Scientist: The target is Mini-ribonuclease 3 from Bacillota, and the site poses a mixed problem. Its helices present greasy side chains with acidic and basic ones scattered among them, and a flexible-looking loop lies alongside. A binder has to bury oil without stranding charge. How solid is the evidence we're discussing?

Colleague: Every structure, contact and binding effect here comes out of a computer model; none has been measured at the bench.

Scientist: Then here are the two chains.

Target: MQSFEGDPKQLSPLVLAYVGDAVFELYIRTQLAAQRGRIHELHKAAVHYVQAKSQAEIVHQWEPLLTEEEKVIVRRGRNARSTPPRSAAVADYKYSTGFEALLGYLYLSRQEERLLELLSHLHVDLRDEDGRIRLD

Starting binder: NDDDEEELEELKKYLRYMLSNKLRSTENPILREIRKLDEENDPDDEEAKEEKRLYRKAIAPLRRDFSRTLAEIDALQ

In silico complex, binder last:
Amino acid sequence: MQSFEGDPKQLSPLVLAYVGDAVFELYIRTQLAAQRGRIHELHKAAVHYVQAKSQAEIVHQWEPLLTEEEKVIVRRGRNARSTPPRSAAVADYKYSTGFEALLGYLYLSRQEERLLELLSHLHVDLRDEDGRIRLD
Amino acid sequence: NDDDEEELEELKKYLRYMLSNKLRSTENPILREIRKLDEENDPDDEEAKEEKRLYRKAIAPLRRDFSRTLAEIDALQ
Repeated sequence: MQSFEGDPKQLSPLVLAYVGDAVFELYIRTQLAAQRGRIHELHKAAVHYVQAKSQAEIVHQWEPLLTEEEKVIVRRGRNARSTPPRSAAVADYKYSTGFEALLGYLYLSRQEERLLELLSHLHVDLRDEDGRIRLD
Repeated sequence: NDDDEEELEELKKYLRYMLSNKLRSTENPILREIRKLDEENDPDDEEAKEEKRLYRKAIAPLRRDFSRTLAEIDALQ
């Protein structure tokens, strides 16, 4: 039985996550570059925002904002790798894959306004090398 | 001043390197999946054809968006 109803969510969740990984990296590095910091600061901040732990935190906080369709995409991304979580790091990795799958889905579905709406909640600051992820 | 100009040029090189590598590391596994679908399915398999179409549909806008961003970075002052 097909897992969806005739729209781009039929794509492999791992492919969606590859696309979302690229989209998020582009977004984060563009936001940080506009802040005109030093390379060292930009690099550390970018790594902080794109690492699995941070992405997992973001998607957890996005949960009440997501539509049912979006939640289905996140769940498919979380489950795309069949290894059960055995640690917090493994759980973070699975949630980060769900986060990236959602971004890839919105990007490929041409839902730019929705994608930017969700991303606008994230406060991106060059000096948050180890700071908590802040959402509005 | 000269230090600010050097730092900006190093930032541009850094960003070009990181973004170009990310684009390549994104495209390669997608292209690999397309090749697998070609190898594992009949040319007339409609689900495989649709999946390949969607994968190809992803690559072009990523290239465009990354290229546009790189051009904007190169224009920074």

Colleague: The binder uses two helices. In the starting pose, helix 1 runs from Leu11 to Pro29 along the target's Ile39, Leu42, His43, Arg29, Asp21 and Tyr18. Helix 2, from Leu54 to Thr69, covers the target's Leu11, Val15, Val19, Tyr107 and Leu26.

Scientist: Take K22R/L54K first. Binder Lys22, mid-helix 1, forms a salt bridge with target Asp21 and lies against Ala22 and Glu25. Binder Leu54, at the start of helix 2, rests on target Leu11. How does the mutant do?

Colleague: It ranks far lower than the starting design, which remains the incumbent. The model no longer settles on a placement, so there are no new contacts to read. Arginine keeps the positive charge, so charge alone can't explain the loss; its bulk, or the lysine put in place of greasy Leu54, may contribute. The pair can't be separated.

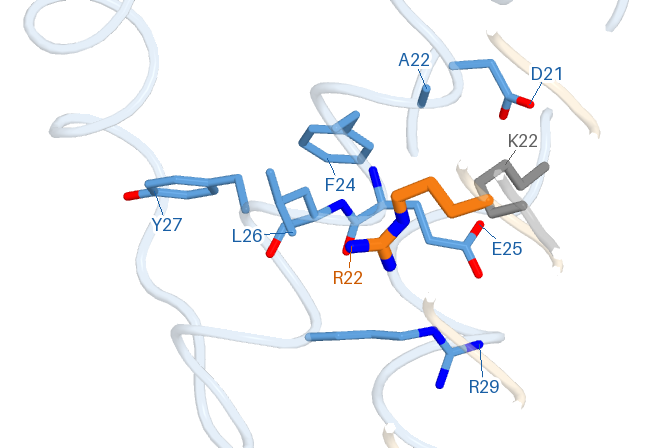
K22R, with the new side chain in orange, the old in gray and target residues including Asp21, Ala22 and Glu25 in blue, laid onto the earlier design's pose. In every panel, a dashed line is a polar contact in that particular model; the description keeps to bonds found in a majority of the models.

Scientist: Now P29K, near the end of helix 1. The proline touches target Tyr18.

Colleague: This mutant outperforms the starting design in silico and becomes the incumbent, so Lys29 is carried forward. Lys29 still touches Tyr18. Elsewhere, binder Lys57 gains target Phe4 while binder Leu11 loses Ile39. Proline generally sits poorly within a helix and lysine sits well, which may be the benefit.

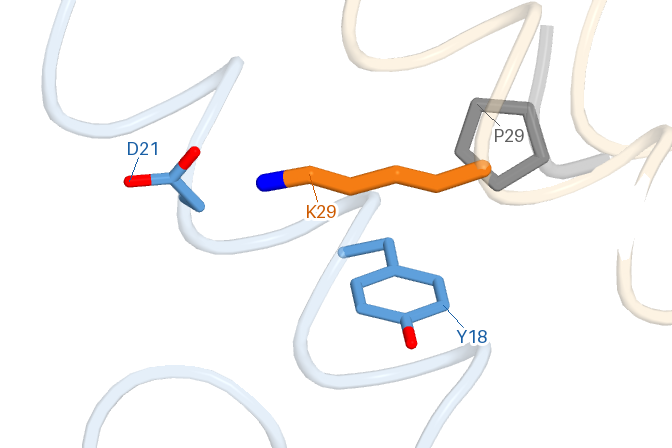
P29K beside target Tyr18 and Asp21.

Scientist: K22R/L62E is next. Lys22 has the same partners as before. Leu62, in the middle of helix 2, packs against target Val19, Ala22 and Tyr107, and its backbone hydrogen-bonds to Tyr107.

Colleague: Binding is predicted to diminish severely, and the incumbent stands. Again the model finds no reliable placement. A charged glutamate in a greasy pocket is a plausible culprit, but K22R is present too, so the blame stays shared.

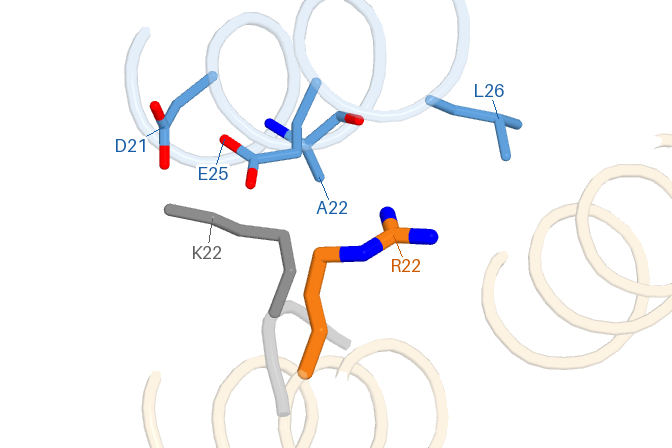
K22R near target Asp21, Ala22, Glu25 and Leu26, laid onto the earlier design's pose.

Scientist: What about D65L? Asp65, one turn or so after Leu62, hydrogen-bonds to target Tyr107 and packs on it.

Colleague: The mutant runs level with the incumbent, which is kept. Leu65 covers target Val23, Leu26 and Tyr107. Binder Lys22 also picks up a salt bridge with Glu25 but loses Ala22, as does binder Thr26. Probably a polar contact is exchanged for a greasy one of similar worth.

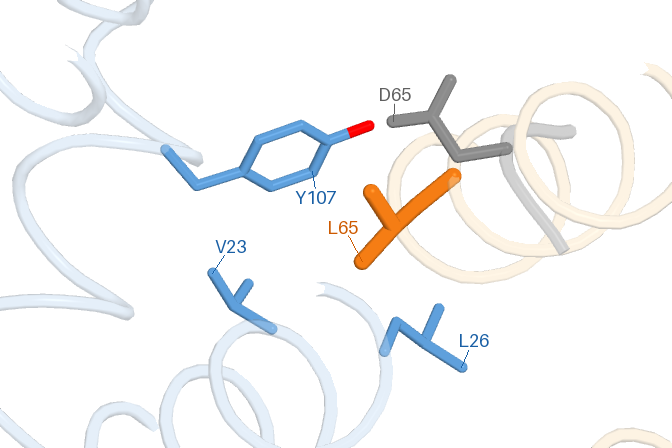
D65L with target Val23, Leu26 and Tyr107.

Scientist: At the front of helix 1, E7Q. Glu7 makes a salt bridge with target Arg38.

Colleague: No real difference is predicted, and the incumbent holds. Gln7 has no lasting partner on the target. Glutamine is neutral, so the salt bridge goes; it seems to have contributed little.

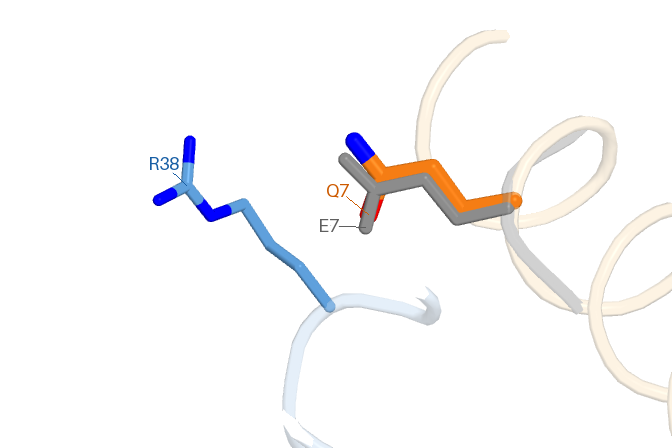
E7Q near target Arg38.

Scientist: M18G/L62W pairs the helices. Met18 lies on target Arg29, and Leu62 has the greasy pocket and backbone bond we described.

Colleague: It is a far poorer predicted binder, so neither replacement is kept. Gly18 touches nothing steadily. Trp62 keeps Ala22 and Tyr107 but loses Val19 and the backbone bond, while binder Phe66 loses both Ala22 and Leu26. Tryptophan may be too large for the space leucine fills, though losing Met18 could matter as well.

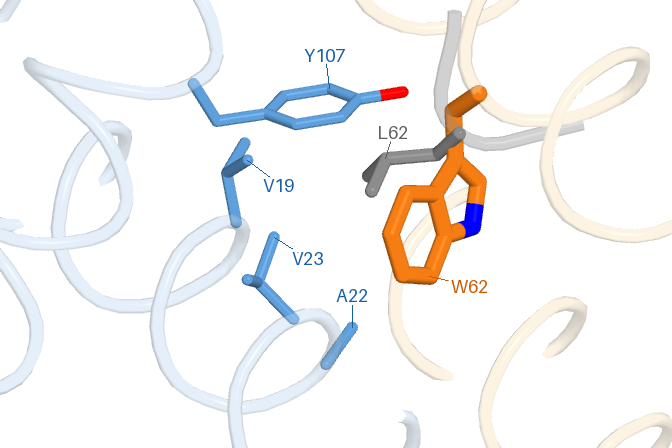
L62W with target Val19, Ala22, Val23 and Tyr107.

Scientist: A gentler change at the same place, then: L62M, alone.

Colleague: The two designs are neck and neck in silico, and the incumbent keeps Leu62. Met62 retains Val19, Tyr107 and the backbone hydrogen bond, giving up only Ala22. Methionine is also greasy and close to leucine in size, which likely explains the tolerance.

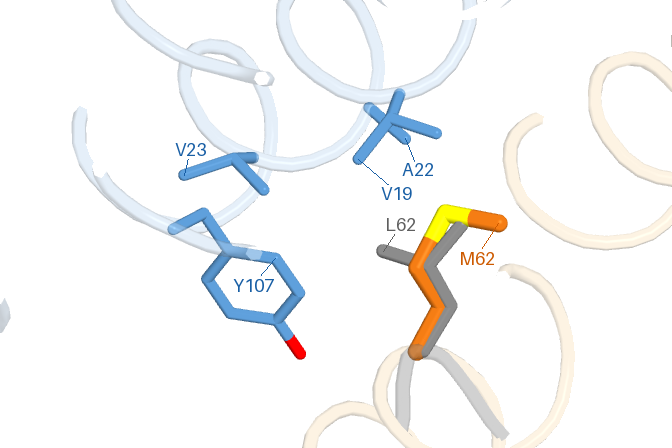
L62M with target Val19, Ala22, Val23 and Tyr107.

Scientist: Y14G/T26V, both in helix 1. Tyr14 hydrogen-bonds to target Arg29 and His43 and packs on Ile39, Leu42 and His43. Thr26 sits on target Tyr18 and Ala22.

Colleague: This mutant ranks about equal, and the incumbent is unchanged. Gly14 only grazes Ile39, while Val26 keeps both of Thr26's partners. Binder Leu11 gains Ile39 and Leu42, and binder Leu15 gains Arg29. Those neighbors may compensate for the missing ring, though T26V could be helping too.

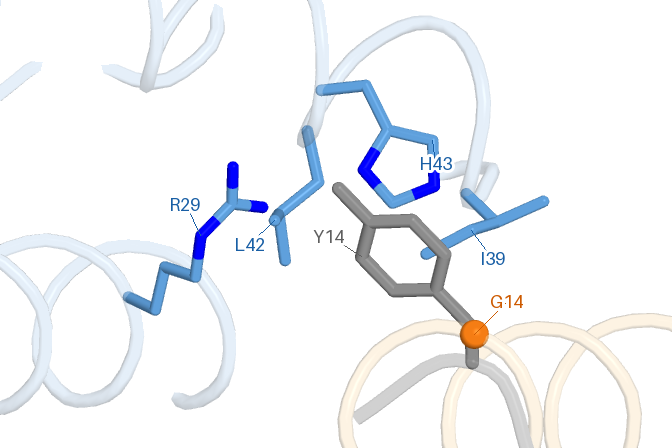
Y14G with target Arg29, Ile39, Leu42 and His43.

Scientist: Back to position 7 with an aromatic, E7F. The glutamate still has its salt bridge with target Arg38.

Colleague: The prediction barely moves, so the glutamate stays. Phe7 packs on Gly37 and Arg38, and binder Leu11 gains Ile39. Apparently packing substitutes for charge here, at a position where E7Q also changed little.

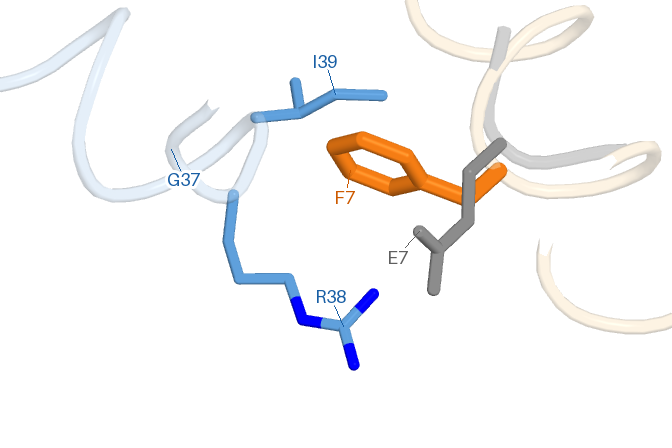
E7F with target Gly37, Arg38 and Ile39.

Scientist: M18F/L54N. Met18 is on target Arg29; Leu54 now leans on target Phe4.

Colleague: It is expected to bind about as strongly as the incumbent, which stays. Phe18 covers Glu25 and Arg29, while Asn54 has only faint contact with Phe4, Gly6 and Leu11. Binder Leu19 loses Arg29 and Lys22 loses Ala22, but Leu11 gains Ile39. Phenylalanine's larger surface may offset what asparagine gives up.

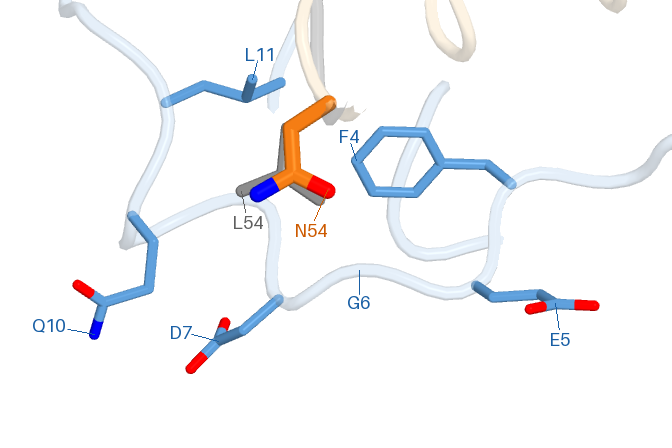
L54N with target residues including Phe4, Gly6 and Leu11.

Scientist: Now two greasy positions in helix 2, L62Q/F66L. Leu62 has Val19, Ala22 and Tyr107; Phe66 fills the space by target Ala22 and Leu26.

Colleague: The mutant underperforms badly in silico, and both original residues remain. Gln62 still meets Val19 and Tyr107 but loses Ala22 and the backbone bond. Leu66 finds no stable partner. Polar glutamine in a greasy spot and the loss of an aromatic ring are both reasonable causes, and this pair doesn't divide them.

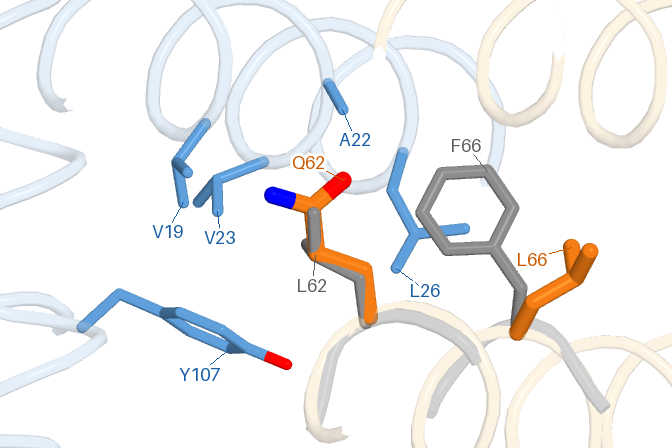
L62Q and F66L with target Val19, Ala22, Val23, Leu26 and Tyr107.

Scientist: Y14W/K29I? Tyr14 has its hydrogen bonds to target Arg29 and His43, and Lys29 touches Tyr18.

Colleague: This one is expected to be a weaker binder, so the incumbent survives. Trp14 packs on Arg29, Ile39, Leu42 and His43, but the hydrogen bonds are gone. Ile29 keeps Tyr18. Binder Leu62 loses Ala22 and its backbone bond. More packing evidently doesn't rescue the design, but the contacts don't show which replacement is responsible.

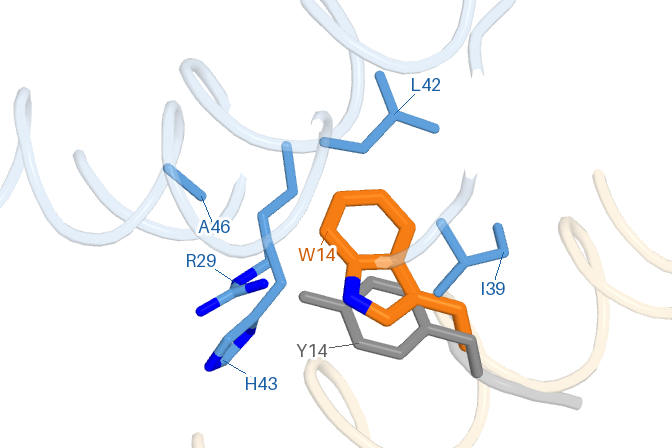
Y14W with target Arg29, Ile39, Leu42, His43 and Ala46.

Scientist: Y14F/R64H, then. The first removes only tyrosine's hydroxyl; Arg64, in helix 2, lies against target Met1.

Colleague: The result is a near tie, and nothing is carried forward. Phe14 holds Ile39 and His43 without hydrogen bonds, and His64 has no steady contact. An aromatic ring may be enough at 14, at least beside this partner change.

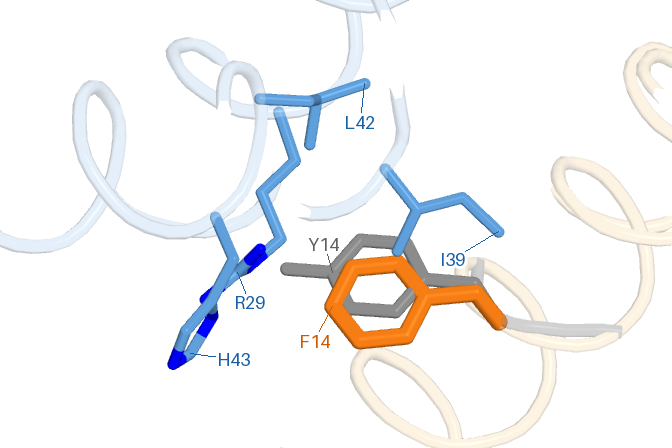
Y14F with target Arg29, Ile39, Leu42 and His43.

Scientist: Y14A/K22S trims two side chains in helix 1: the tyrosine, and the lysine that pairs with target Asp21.

Colleague: The mutant ranks lower, so the incumbent keeps both. Ala14 touches only Ile39, and Ser22 just grazes Ala22 and Glu25. Binder Leu15 gains Leu42 and Met18 gains His43. Serine is short and uncharged, so losing the salt bridge is a likely part of the cost, but Y14A clouds the reading.

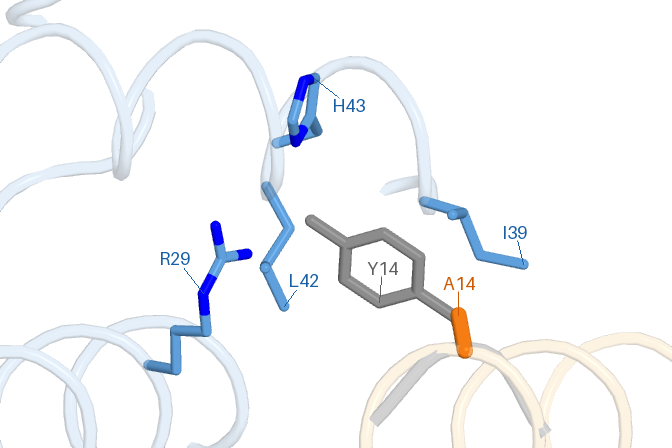
Y14A with target Arg29, Ile39, Leu42 and His43.

Scientist: At the start of helix 2, L54E/K57S. Both old residues pack on target Phe4, in the loop.

Colleague: Together they are predicted to boost binding, so Glu54 and Ser57 join Lys29 in a new incumbent. Glu54 packs on Gly6. Ser57 meets Phe4 and Glu5, and its side chain hydrogen-bonds to Glu5's backbone. Binder Arg64's side chain also gains a hydrogen bond to Gln2's backbone. Polar side chains probably suit this loop, but the gain belongs to the pair.

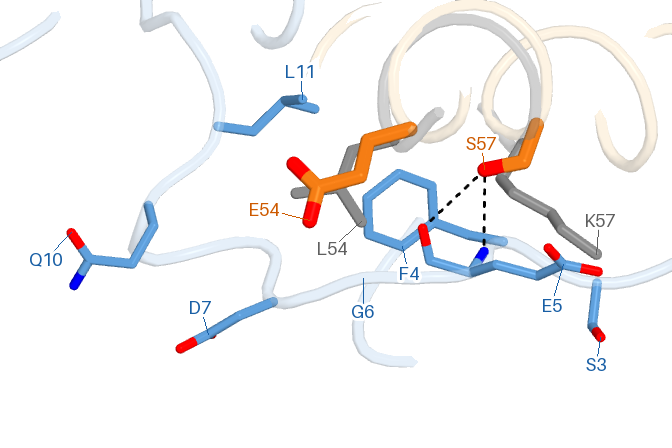
L54E and K57S with target loop residues including Phe4, Glu5 and Gly6.

Scientist: Lys22 again, this time alone: K22E. The lysine has its salt bridge with Asp21 and packs on Asp21, Ala22 and Glu25.

Colleague: It is a drastically poorer predicted binder, and Lys22 stays. No dependable placement emerges. A negative side chain now faces two target acids, so charge repulsion is the natural inference, and here no second replacement confuses it.

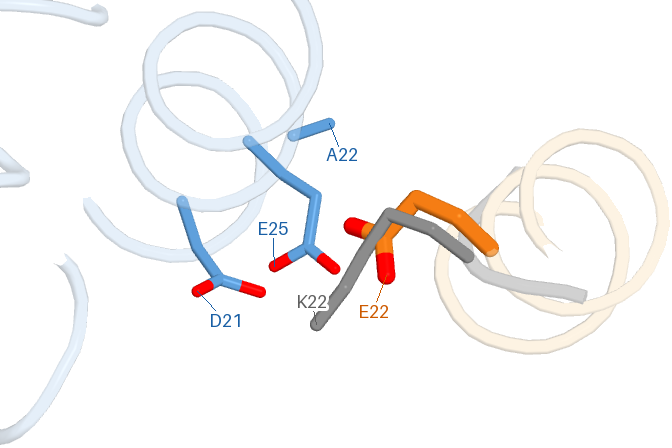
K22E near target Asp21, Ala22 and Glu25, laid onto the earlier design's pose.

Scientist: K29F/R32N, at the end of helix 1. Lys29 packs on target Tyr18, and Arg32 hydrogen-bonds to the same tyrosine.

Colleague: The mutant falls far below the incumbent, which is retained. The model can't place it reliably, so the contacts explain nothing directly. Asparagine is shorter than arginine and may not reach Tyr18, but K29F may be equally to blame.

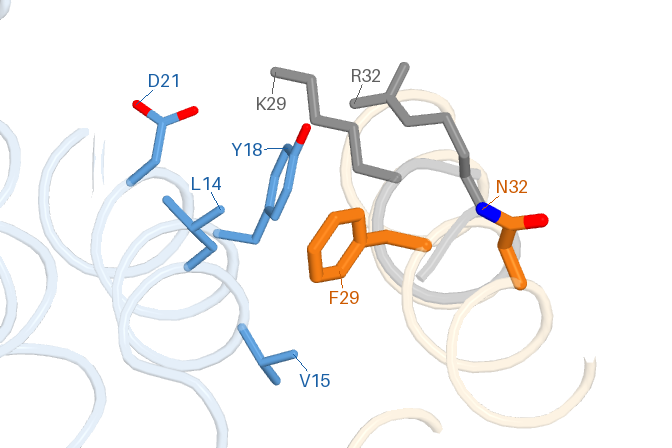
K29F and R32N with target Leu14, Val15, Tyr18 and Asp21.

Scientist: And T69V, late in helix 2, where the threonine packs on target Leu26?

Colleague: It neither gains nor loses in any meaningful way, so Thr69 remains. Val69 also packs on Leu26. The two side chains are similar in size, which fits the result.

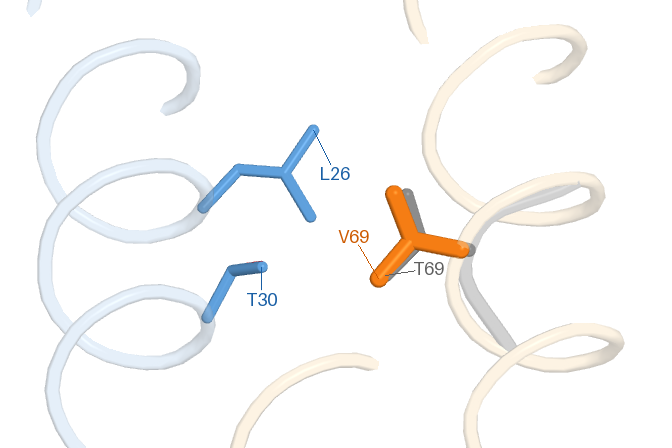
T69V with target Leu26 and Thr30.

Scientist: So which design stands at the end?

Colleague: The one carrying P29K, L54E and K57S, which ranks far higher than the starting design in silico.

Final binder: NDDDEEELEELKKYLRYMLSNKLRSTENKILREIRKLDEENDPDDEEAKEEKREYRSAIAPLRRDFSRTLAEIDALQ

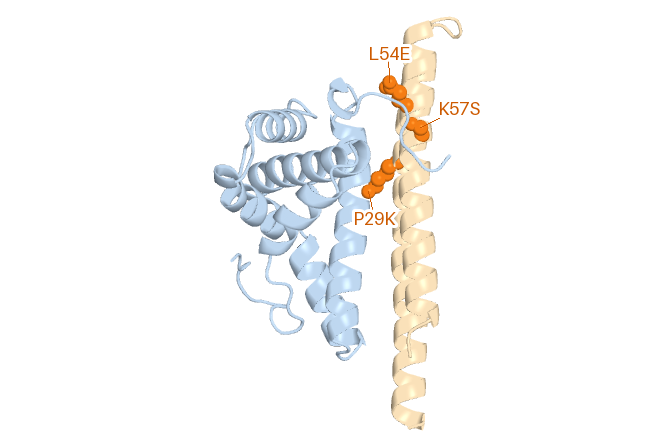
The whole final complex, with the target in pale blue, the binder in pale orange and the side chains that differ from the start as orange spheres.

Scientist: What does this target want from a binder, then?

Colleague: The predictions favor lysine at 22, facing Asp21 and Glu25. Glutamate alone is ruinous there, and every mutant with arginine or serine ranks lower, though always with a second replacement. At 62 they favor a greasy side chain of moderate size against Val19, Ala22 and Tyr107: methionine alone is tolerated, while glutamate, glutamine and tryptophan appear only in pairs that fare far worse. Phe66 looks worth keeping beside Ala22 and Leu26, but its one test is tied to L62Q.

Scientist: And the edges?

Colleague: By Tyr18, lysine at 29 is favored over proline; isoleucine and phenylalanine there appear only in losing pairs. Arg32 also seems worth keeping, with the same doubt. Near the loop from Phe4 to Gly6, Glu54 and Ser57 are favored as a pair. Position 14 is unsettled: glycine and phenylalanine appear in mutants that hold level, alanine and tryptophan in ones that slip. Positions 7, 65 and 69 look forgiving. What the predictions warn against most clearly is negative charge facing Asp21 and Glu25; polar or oversized side chains in the greasy pocket by Tyr107 look risky too, on less certain evidence.